# Designing a minibinder for the MGS-like domain of carbamoyl phosphate synthase

The target is the MGS-like domain of the carbamoyl phosphate synthase large chain from Bifidobacterium animalis subsp. lactis.

Target sequence: GGLPTNGNVFISVNDTDKRQLPLFAVRLVELGFEIWATEGTASVLRRYGIESKIVDKIHSRVDTDPEHPIEIQHAAGSVGKNVVELIEEGQIDLILNTPNSRGSRSDGYSIRAAAIAADIPQYTTMTEFSAVLLAIEAVKKNDYEVMSIQEHSRELYEL

Starting binder: MSARDELLERIRRLLARAFGPGEPEKAERVMRLIEAFLDDALRRRGGTPEEAEAIIRRAMRHLEDYEKAFEEGEDPNIIAQVYVYNIKALRHR

Backbone model:
């Protein structure tokens, strides 16, 4: 399907990708997206004055052991749901989830499965998402803003 | 000195600390972008003193977030790009 040009974007990025995240986030907000993020990602955004709704992390298979159930704790200020629940409820329109190779593989599978089932575009690298953002910016019909954004973004990347 | 001038002086000092010793041309390029977008926002939406003051206050709040991010060790290049976008956004609301 087509790329969404507004709506709710879920963002969860690994530590390496957190450095570049604020730039993608301000571009998303300028386009009209609302950002929903896991606690660690939301914390980075908040340092730059970028608001987001806080989404709970997905608990591992160990957390769901029926013989030893673990009480699920919600992050402070959280909406009280994880991203899979939000996807299933139709609350998410676009997903950026950049797992590191070791620590988020099972979470990545759960998110990918939910996104496929709901027909929601999901991107797992910052490079891939950068191209998607350029495409969305090009589709949004605001001639003076599109050209200005591209010109200034190129100059700022050379910083 | 006007509120605009005070804001720009504070921005200039931050950019000089972030880039100036090693990359003064970059500090100047970023400063030019910020000035251009701020002045455009004031021209478009700062028709009364109250409106102009509100734009300056919003730019100052963003700068304060910048200063925290810089003190926490965030990359000056990313900080500068985010700030330019935040100031650019003032042109529309």
């Amino acid at each position: 399907g087509g790329l969404p040009t507004n709506g709710n974007v879920f963002i969860s990025v690994n530590d390496t990708d957190k450095r570049q995240l604020p730039l993608f986030a301000v571009r998303l907000v300028e386009l009209g997206f609302e950002i929903w993020a896991t606690e660690g990602t939301a914390s980075v955004l908040r340092r730059y004055g970028i608001e987001s709704k806080i989404v709970d992390k997905i608990h591992s298979r160990v957390d769901t052991d029926p013989e030893h159930p673990i009480e699920i704790q919600h992050a402070a200020g959280s909406v009280g749901k994880n991203v899979v629940e939000l996807i299933e409820e139709g609350q998410i329109d676009l997903i950026l989830n950049t797992p590191n190779s070791r620590g988020s593989r099972s979470d990545g599978y759960s998110i990918r499965a939910a996104a496929i089932a709901a027909d929601i575009p999901q991107y797992t690298t910052m490079t891939e998402f950068s191209a998607v953002l350029l495409a969305i910016e090009a589709v949004k019909k605001n001639d003076y803003e599109v050209m200005s954004i591209q010109e200034h973004s190129r100059e700022l990347y050379e910083l | 000195m006007s509120a605009r001038d005070e804001l720009l002086e504070r921005i200039r000092r931050l950019l000089a600390r972030a880039f100036g010793p090693g990359e003064p041309e970059k500090a100047e390029r970023v400063m030019r972008l910020i000035e251009a977008f701020l002045d455009d926002a004031l021209r478009r939406r700062g028709g009364t003193p109250e409106e102009a003051e509100a734009i300056i206050r919003r730019a100052m709040r963003h700068l304060e977030d910048y200063e925290k991010a810089f003190e926490e060790g965030e990359d000056p290049n990313i900080i500068a790009q985010v700030y330019v976008y935040n100031i650019k956004a003032l042109r529309h609301r």

Every structure and change in binding described here is a computed prediction, not a measurement.

## 1. What do A69V, N77W and Y85T do to the starting binder?

The variant ranks just as poorly as the start. With or without these substitutions in helices 3 and 4, the binder cannot be placed reliably on the target, so there are no contacts to compare. The start remains the incumbent, the design to beat.

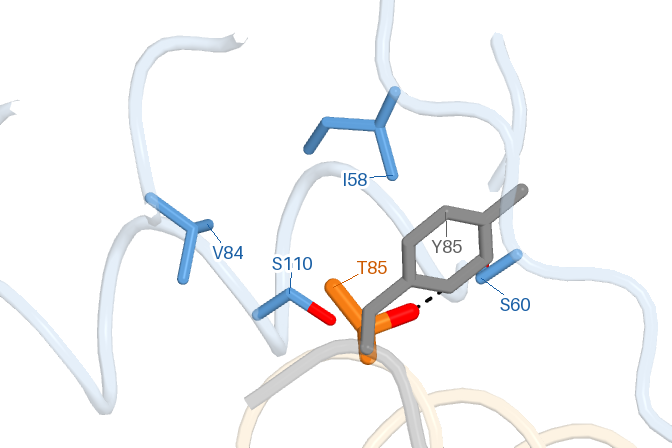
Y85T near target I58, S60 and V84, with the old binder overlaid on the new pose, the old side chain gray, the new one orange and target residues blue. Dashes in these pictures mark polar contacts in a single prediction; the text goes by what most predictions agree on, which may be fewer bonds.

## 2. Does K88R make a difference?

Predicted binding is improved, and the variant becomes the incumbent. The binder now has a defined position, with R88 on helix 4 forming a salt bridge to target E30 and resting against target I149. Lysine is also positive, so the benefit probably comes from arginine's longer reach or its broad, hydrogen-bonding guanidinium group.

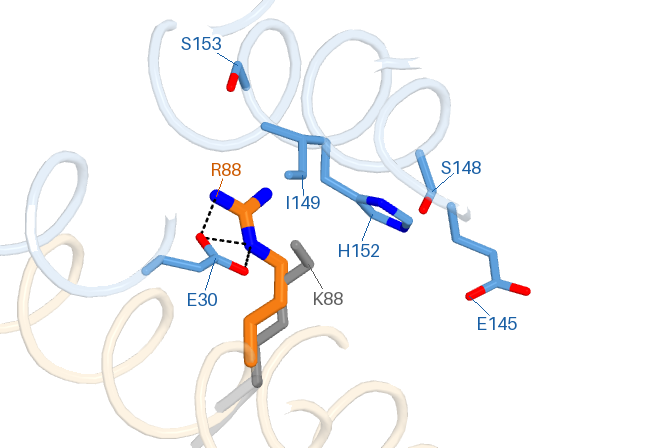
K88R among target E30, E145, I149 and S153.

## 3. How do R29Q, Y85R, N86Y and H92R fare?

They rank lower and are dropped. In the incumbent, Y85 lies against target V26, R27 and L156 and hydrogen-bonds to target S153, while binder H92 bonds to target E30. Binder R29 and N86 only graze the surface. The variant's placement is uncertain, perhaps because it lacks the aromatic ring at 85, though no substitution is tested alone.

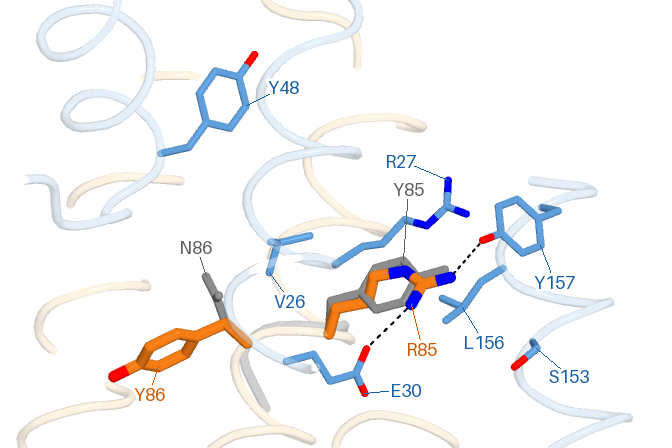
Y85R and N86Y beside target V26, R27, Y48 and L156.

## 4. What happens with K26W, Q81R and H92I?

The design ranks far higher and takes over as incumbent. On helix 2, W26 keeps lysine's contact with target L159 but gives up its backbone hydrogen bond. On helix 4, R81 still meets target L23 and L159, though no longer L156, and binder I92 touches target E30 without histidine's hydrogen bond.

Elsewhere, binder L33 gains target H152 and L159, and binder A36 also reaches H152, while some other contacts lapse. Closer seating of helix 2 may explain the gain, but the credit belongs to the set.

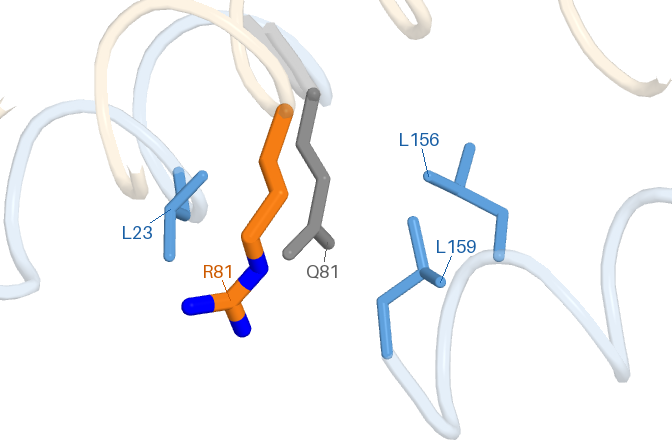
Q81R with target L23, L156 and L159.

## 5. Where do L14F, V30A, A36S and D65V lead?

Predicted binding is sharply reduced, so the incumbent stays. Beforehand, binder A36 sits against target H152, binder V30 brushes target L159, and binder L14 and D65 have no lasting partner. Afterward, no dependable arrangement emerges, and these sparse contacts do not identify a cause.

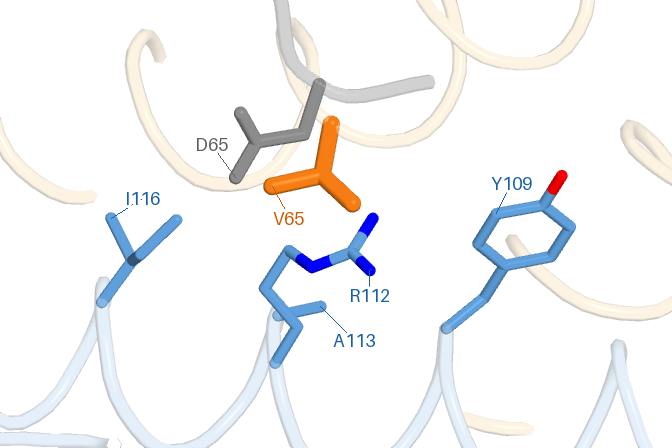
D65V near target Y109, R112 and I116, with the old binder overlaid on the new pose.

## 6. What is the effect of R44Y, E74W and D75I?

They are predicted to weaken binding greatly and are not kept. In the loop before helix 4, E74 forms a salt bridge with target R47 and a hydrogen bond with target Y48, while binder D75 pairs with target R19. Tryptophan and isoleucine touch the same residues but lose those polar bonds. Binder Y44 also loses arginine's hydrogen bond to the backbone of target Y144. The likely lesson is that bulk cannot replace complementary charge opposite these target arginines.

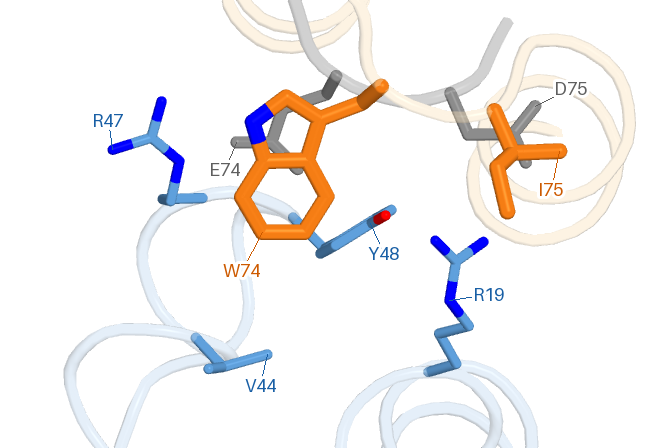
E74W and D75I facing target R19, R47 and Y48.

## 7. How does the binder respond to L33T, D39T, D40S and Y85R?

It ranks far lower, and the set is discarded. The incumbent's L33 nestles among target H152, E155, L156 and L159, and its Y85 spans target L23, V26, R27, L156 and Y157. Binder D40 touches target I149, while binder D39 has no stable contact. The variant has no reliable placement, plausibly because a short polar residue and a charged one replace broad nonpolar surfaces.

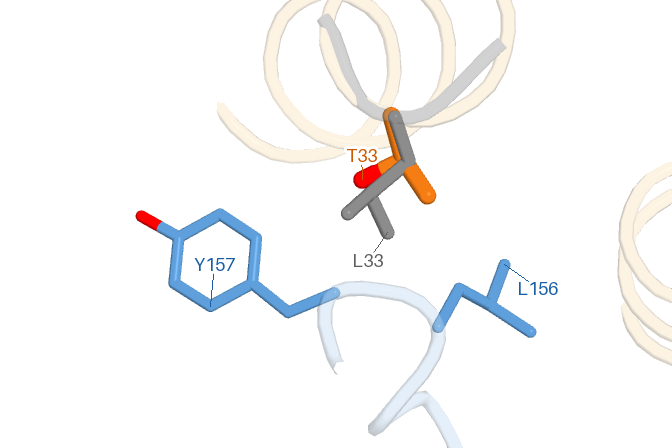
L33T near target L156 and Y157, with the old binder overlaid on the new pose.

## 8. What does D65V do alone?

Predicted binding falls steeply, and the incumbent stands. D65, on helix 3, has no persistent target contact, yet with valine the binder's position becomes uncertain. The contacts do not explain this. In this background, the substitution is enough to produce the kind of loss seen in trial 5.

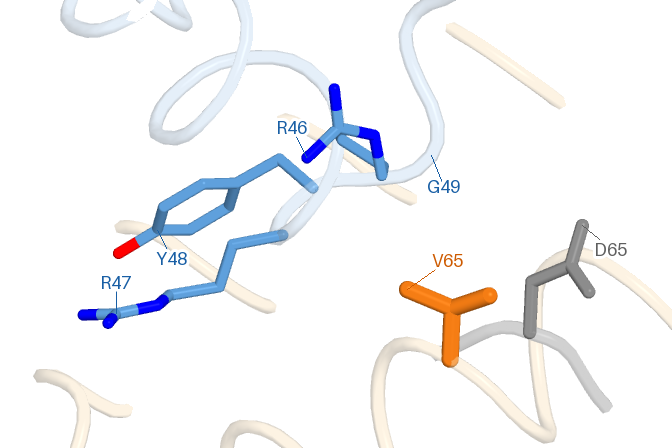
D65V alongside target R46, R47, Y48 and G49.

## 9. What comes of F37N, V82F, Y85L and I92V?

This combination ranks far lower and is set aside. In the incumbent, F37 leans on target I149 and H152, V82 fits against target P22 and Y48, Y85 covers the patch around target V26, and I92 meets target E30. No trustworthy complex is predicted for the variant. Crowding at 82 or loss of the ring at 85 could contribute.

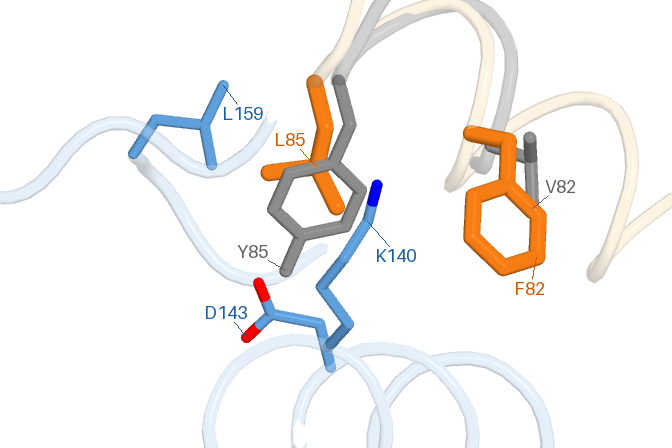
Y85L and V82F near target K140, D143 and L159, with the old binder overlaid on the new pose.

## 10. Does the reversal R88K matter?

It is predicted to weaken binding greatly, so arginine stays. Lysine retains the salt bridge to target E30 and the hydrogen bond to target S153, but loses the one to target Y157. Nearby, among other rearrangements, binder Y85 leaves target L23 and Y157, and binder I78 leaves target Y48. As in trial 2, charge alone seems insufficient in this setting, and arginine's shape may help position helix 4.

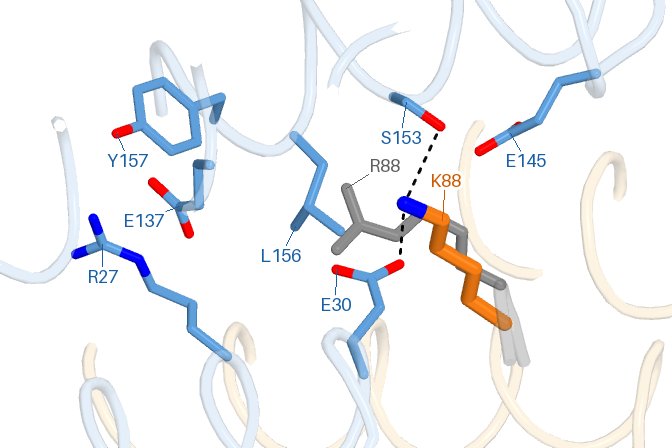
R88K with target E30, S153 and Y157.

## 11. How do F37M, Y85E and R88W compare with the incumbent?

They rank far below it and are rejected. The variant cannot be placed with confidence. It replaces the binder ring lying on target I149 and H152, puts an acid on the partly nonpolar patch around target V26, and removes the positive partner of target E30. Any of these could matter.

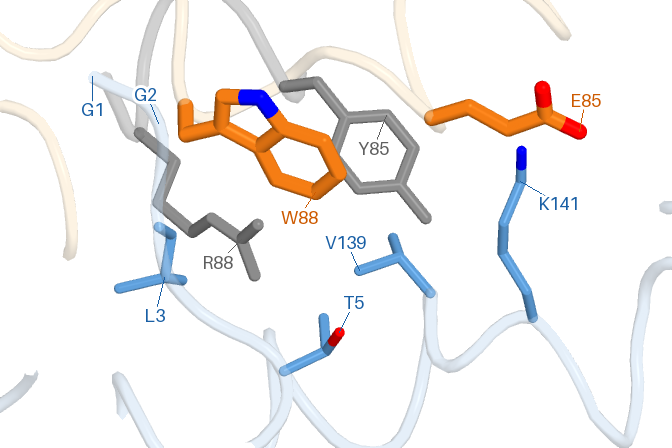
R88W and Y85E near target L3, V139 and K141, with the old binder overlaid on the new pose.

## 12. What follows from F37Q, D65V, Y66L and N86Q?

Predicted binding is improved, making this the new incumbent. The binder shifts on the target. Its V65 now touches target Y48, its L66 preserves tyrosine's contact with that residue, and its Q86, longer than asparagine, hydrogen-bonds to the same residue's backbone. Helix 2 loosens, as Q37 loses phenylalanine's contacts with target I149 and H152.

A better fit around target Y48 may outweigh that loss. D65V, so damaging alone in trial 8, is carried forward here, which shows how much a substitution's result depends on its companions.

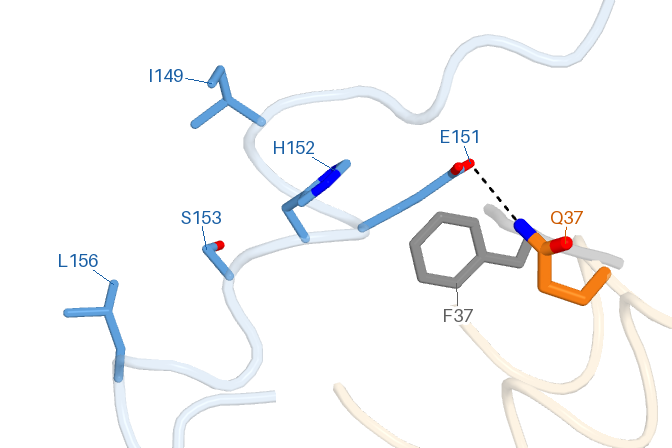
F37Q with target I149, H152 and L156.

## 13. What changes with W26K, N77E and A80V?

Predicted binding is essentially unchanged, and the incumbent is retained. Binder K26 regains its hydrogen bond to the backbone of target L159, binder E77 adds a salt bridge to target R19, and position 80 stays out of contact. Meanwhile, binder Q86 loses its bond to target Y48, so gains and losses may cancel.

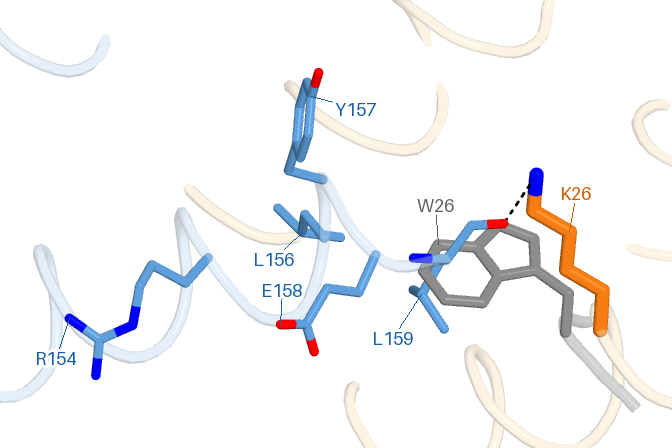
W26K beside target Y157, E158 and L159.

## 14. Where do A36S, R81Q and I92R leave the design?

It ranks lower and is not adopted. Binder Q81 adds target I149 and L156 to arginine's contact with target L23. Binder R92 hydrogen-bonds to the backbone of target V29 and E30, whereas isoleucine only skimmed target E145. Position 36 remains unengaged. However, the binder moves, and its I78 loses target P22 and L23, which may cost more than the new contacts provide.

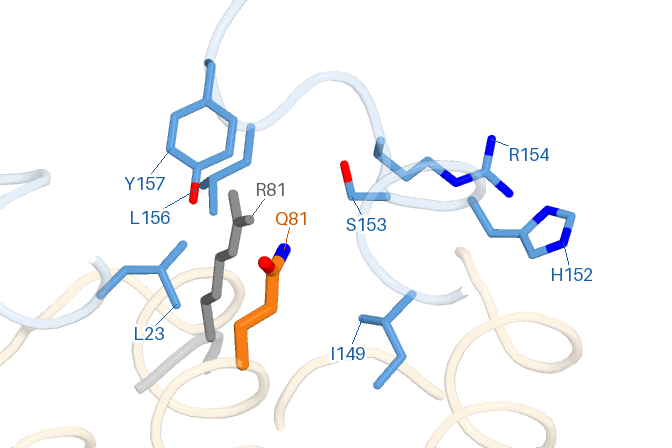
R81Q among target L23, I149 and L156.

## 15. What do I79F, R81F, Q86S and I92Y bring?

Predicted binding is greatly reduced, leaving the incumbent in place. Its R81 rests on target L23 and its Q86 bonds to target Y48, while its I79 and I92 make only glancing contact. The variant has no well-defined position. The added rings may crowd helix 4, or serine may be too short for the backbone bond.

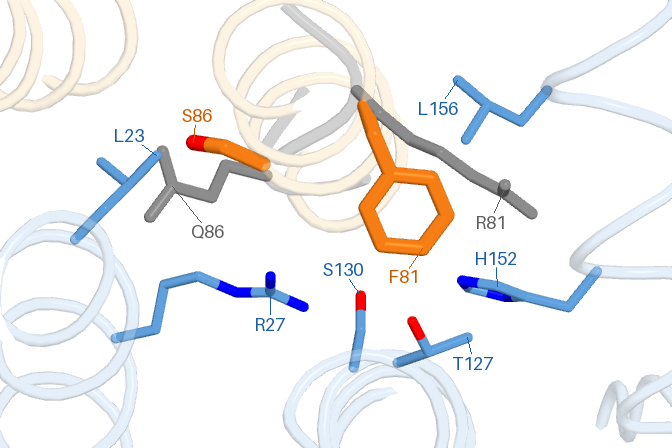
R81F and Q86S near target L23, R27 and H152, with the old binder overlaid on the new pose.

## 16. How do Y85V, R88S and R91N play out?

The variant ranks far lower and is dropped. It adopts a different pose: position 85 trades target V26, R27 and E30 for target I58, S60 and V84. Binder S88 merely grazes target R61, with no salt bridge to target E30, and binder N91 loses a faint contact with target E145. The larger side chains probably help specify where the binder sits.

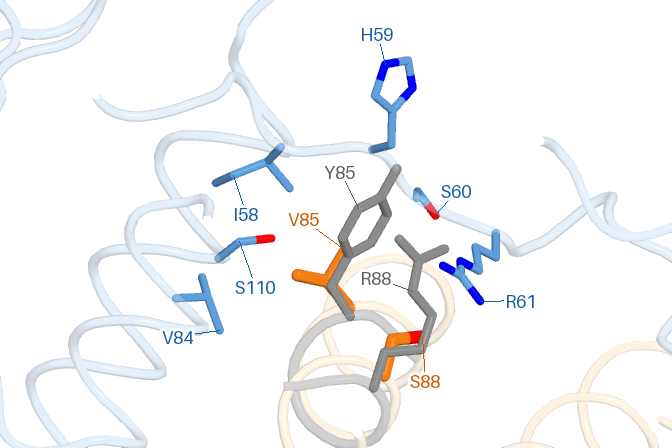
Y85V and R88S near target I58, S60, R61 and V84, with the old binder overlaid on the new pose.

## 17. Do E51G, V65R and N77D move the ranking?

It stays about level, and the incumbent holds. Where valine touched only target Y48, binder R65 stretches along target R47, Y48 and G49 and hydrogen-bonds to the backbone of target R46. Binder positions 51 and 77 have no stable contact before or after. Binder D75 loses its salt bridge to target R19, possibly offsetting the additions.

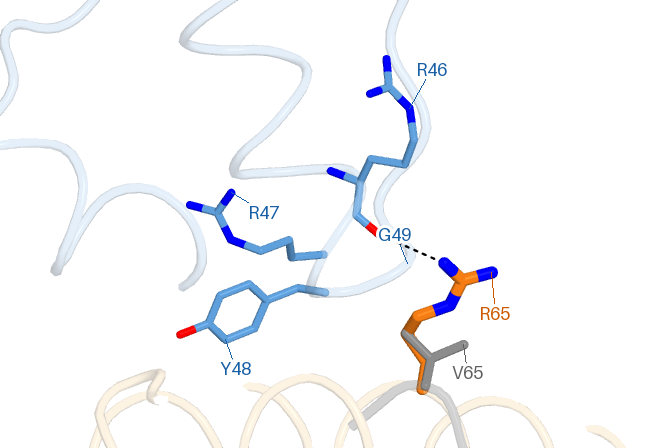
V65R alongside target R46, R47, Y48 and G49.

## 18. What results from W26K, R81Q, Y85W and R88K?

Predicted binding is about the same, so the set is not kept. In a shifted pose, binder W85 holds on to target V26 and R27 and reaches target I149 and L156. Binder K88 leaves target E30 for a salt bridge with target E155 and hydrogen bonding with target H152. Binder K26 bonds to the backbone of target L159, and binder Q81 spans target L23, L156 and L159. These new partners may explain why lysine at 88 is tolerated here, unlike in trial 10.

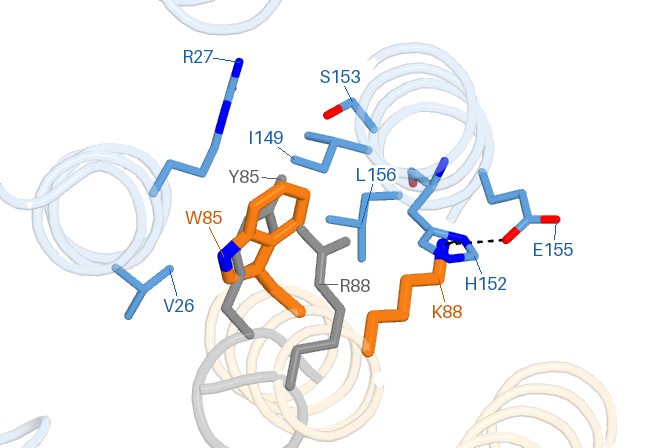
Y85W and R88K with target V26, R27, H152 and E155.

## What does this target want from a binder?

The best design comes from trial 12. It carries K26W, F37Q, D65V, Y66L, Q81R, N86Q, K88R and H92I, ranks far higher than the start and has a confidently predicted interface.

Final binder: MSARDELLERIRRLLARAFGPGEPEWAERVMRLIEAQLDDALRRRGGTPEEAEAIIRRAMRHLEVLEKAFEEGEDPNIIARVYVYQIRALRIR

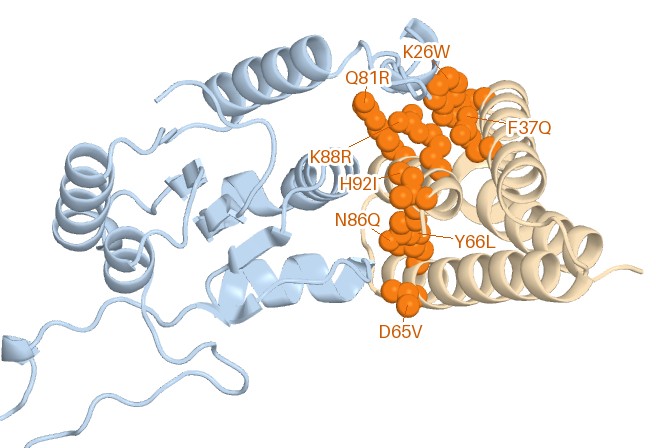
The final complex, with the target pale blue, the binder pale orange and side chains that differ from the start as orange spheres.

The predictions favor an interface carried by binder helix 4. Arginine at 88, opposite target E30, has the firmest support, since it is tested alone in both directions. Position 85 appears to need an aromatic ring over target V26 and R27: tyrosine serves, and tryptophan is tolerated in one combination. Binder I78 and V82 supply compact nonpolar side chains for the patch formed by target P22, L23, V26 and Y48, with binder R81 also covering L23.

Around that core, the predictions favor acids at binder 74 and 75, facing target R47 and R19. They also favor surrounding target Y48, here with binder V65, L66 and a hydrogen-bonding Q86, which are supported only as part of a set. Binder position 26, beside target L159, seems more permissive, accepting tryptophan or lysine.

The changes to avoid are those found in lower-ranking designs, mostly in combination: a nonaromatic residue at 85, loss of positive charge at 88, hydrophobic replacements for the loop acids, and extra rings at 79, 81 or 82. An added salt bridge or hydrogen bond need not improve predicted binding, so each substitution has to be judged with the sequence and pose around it.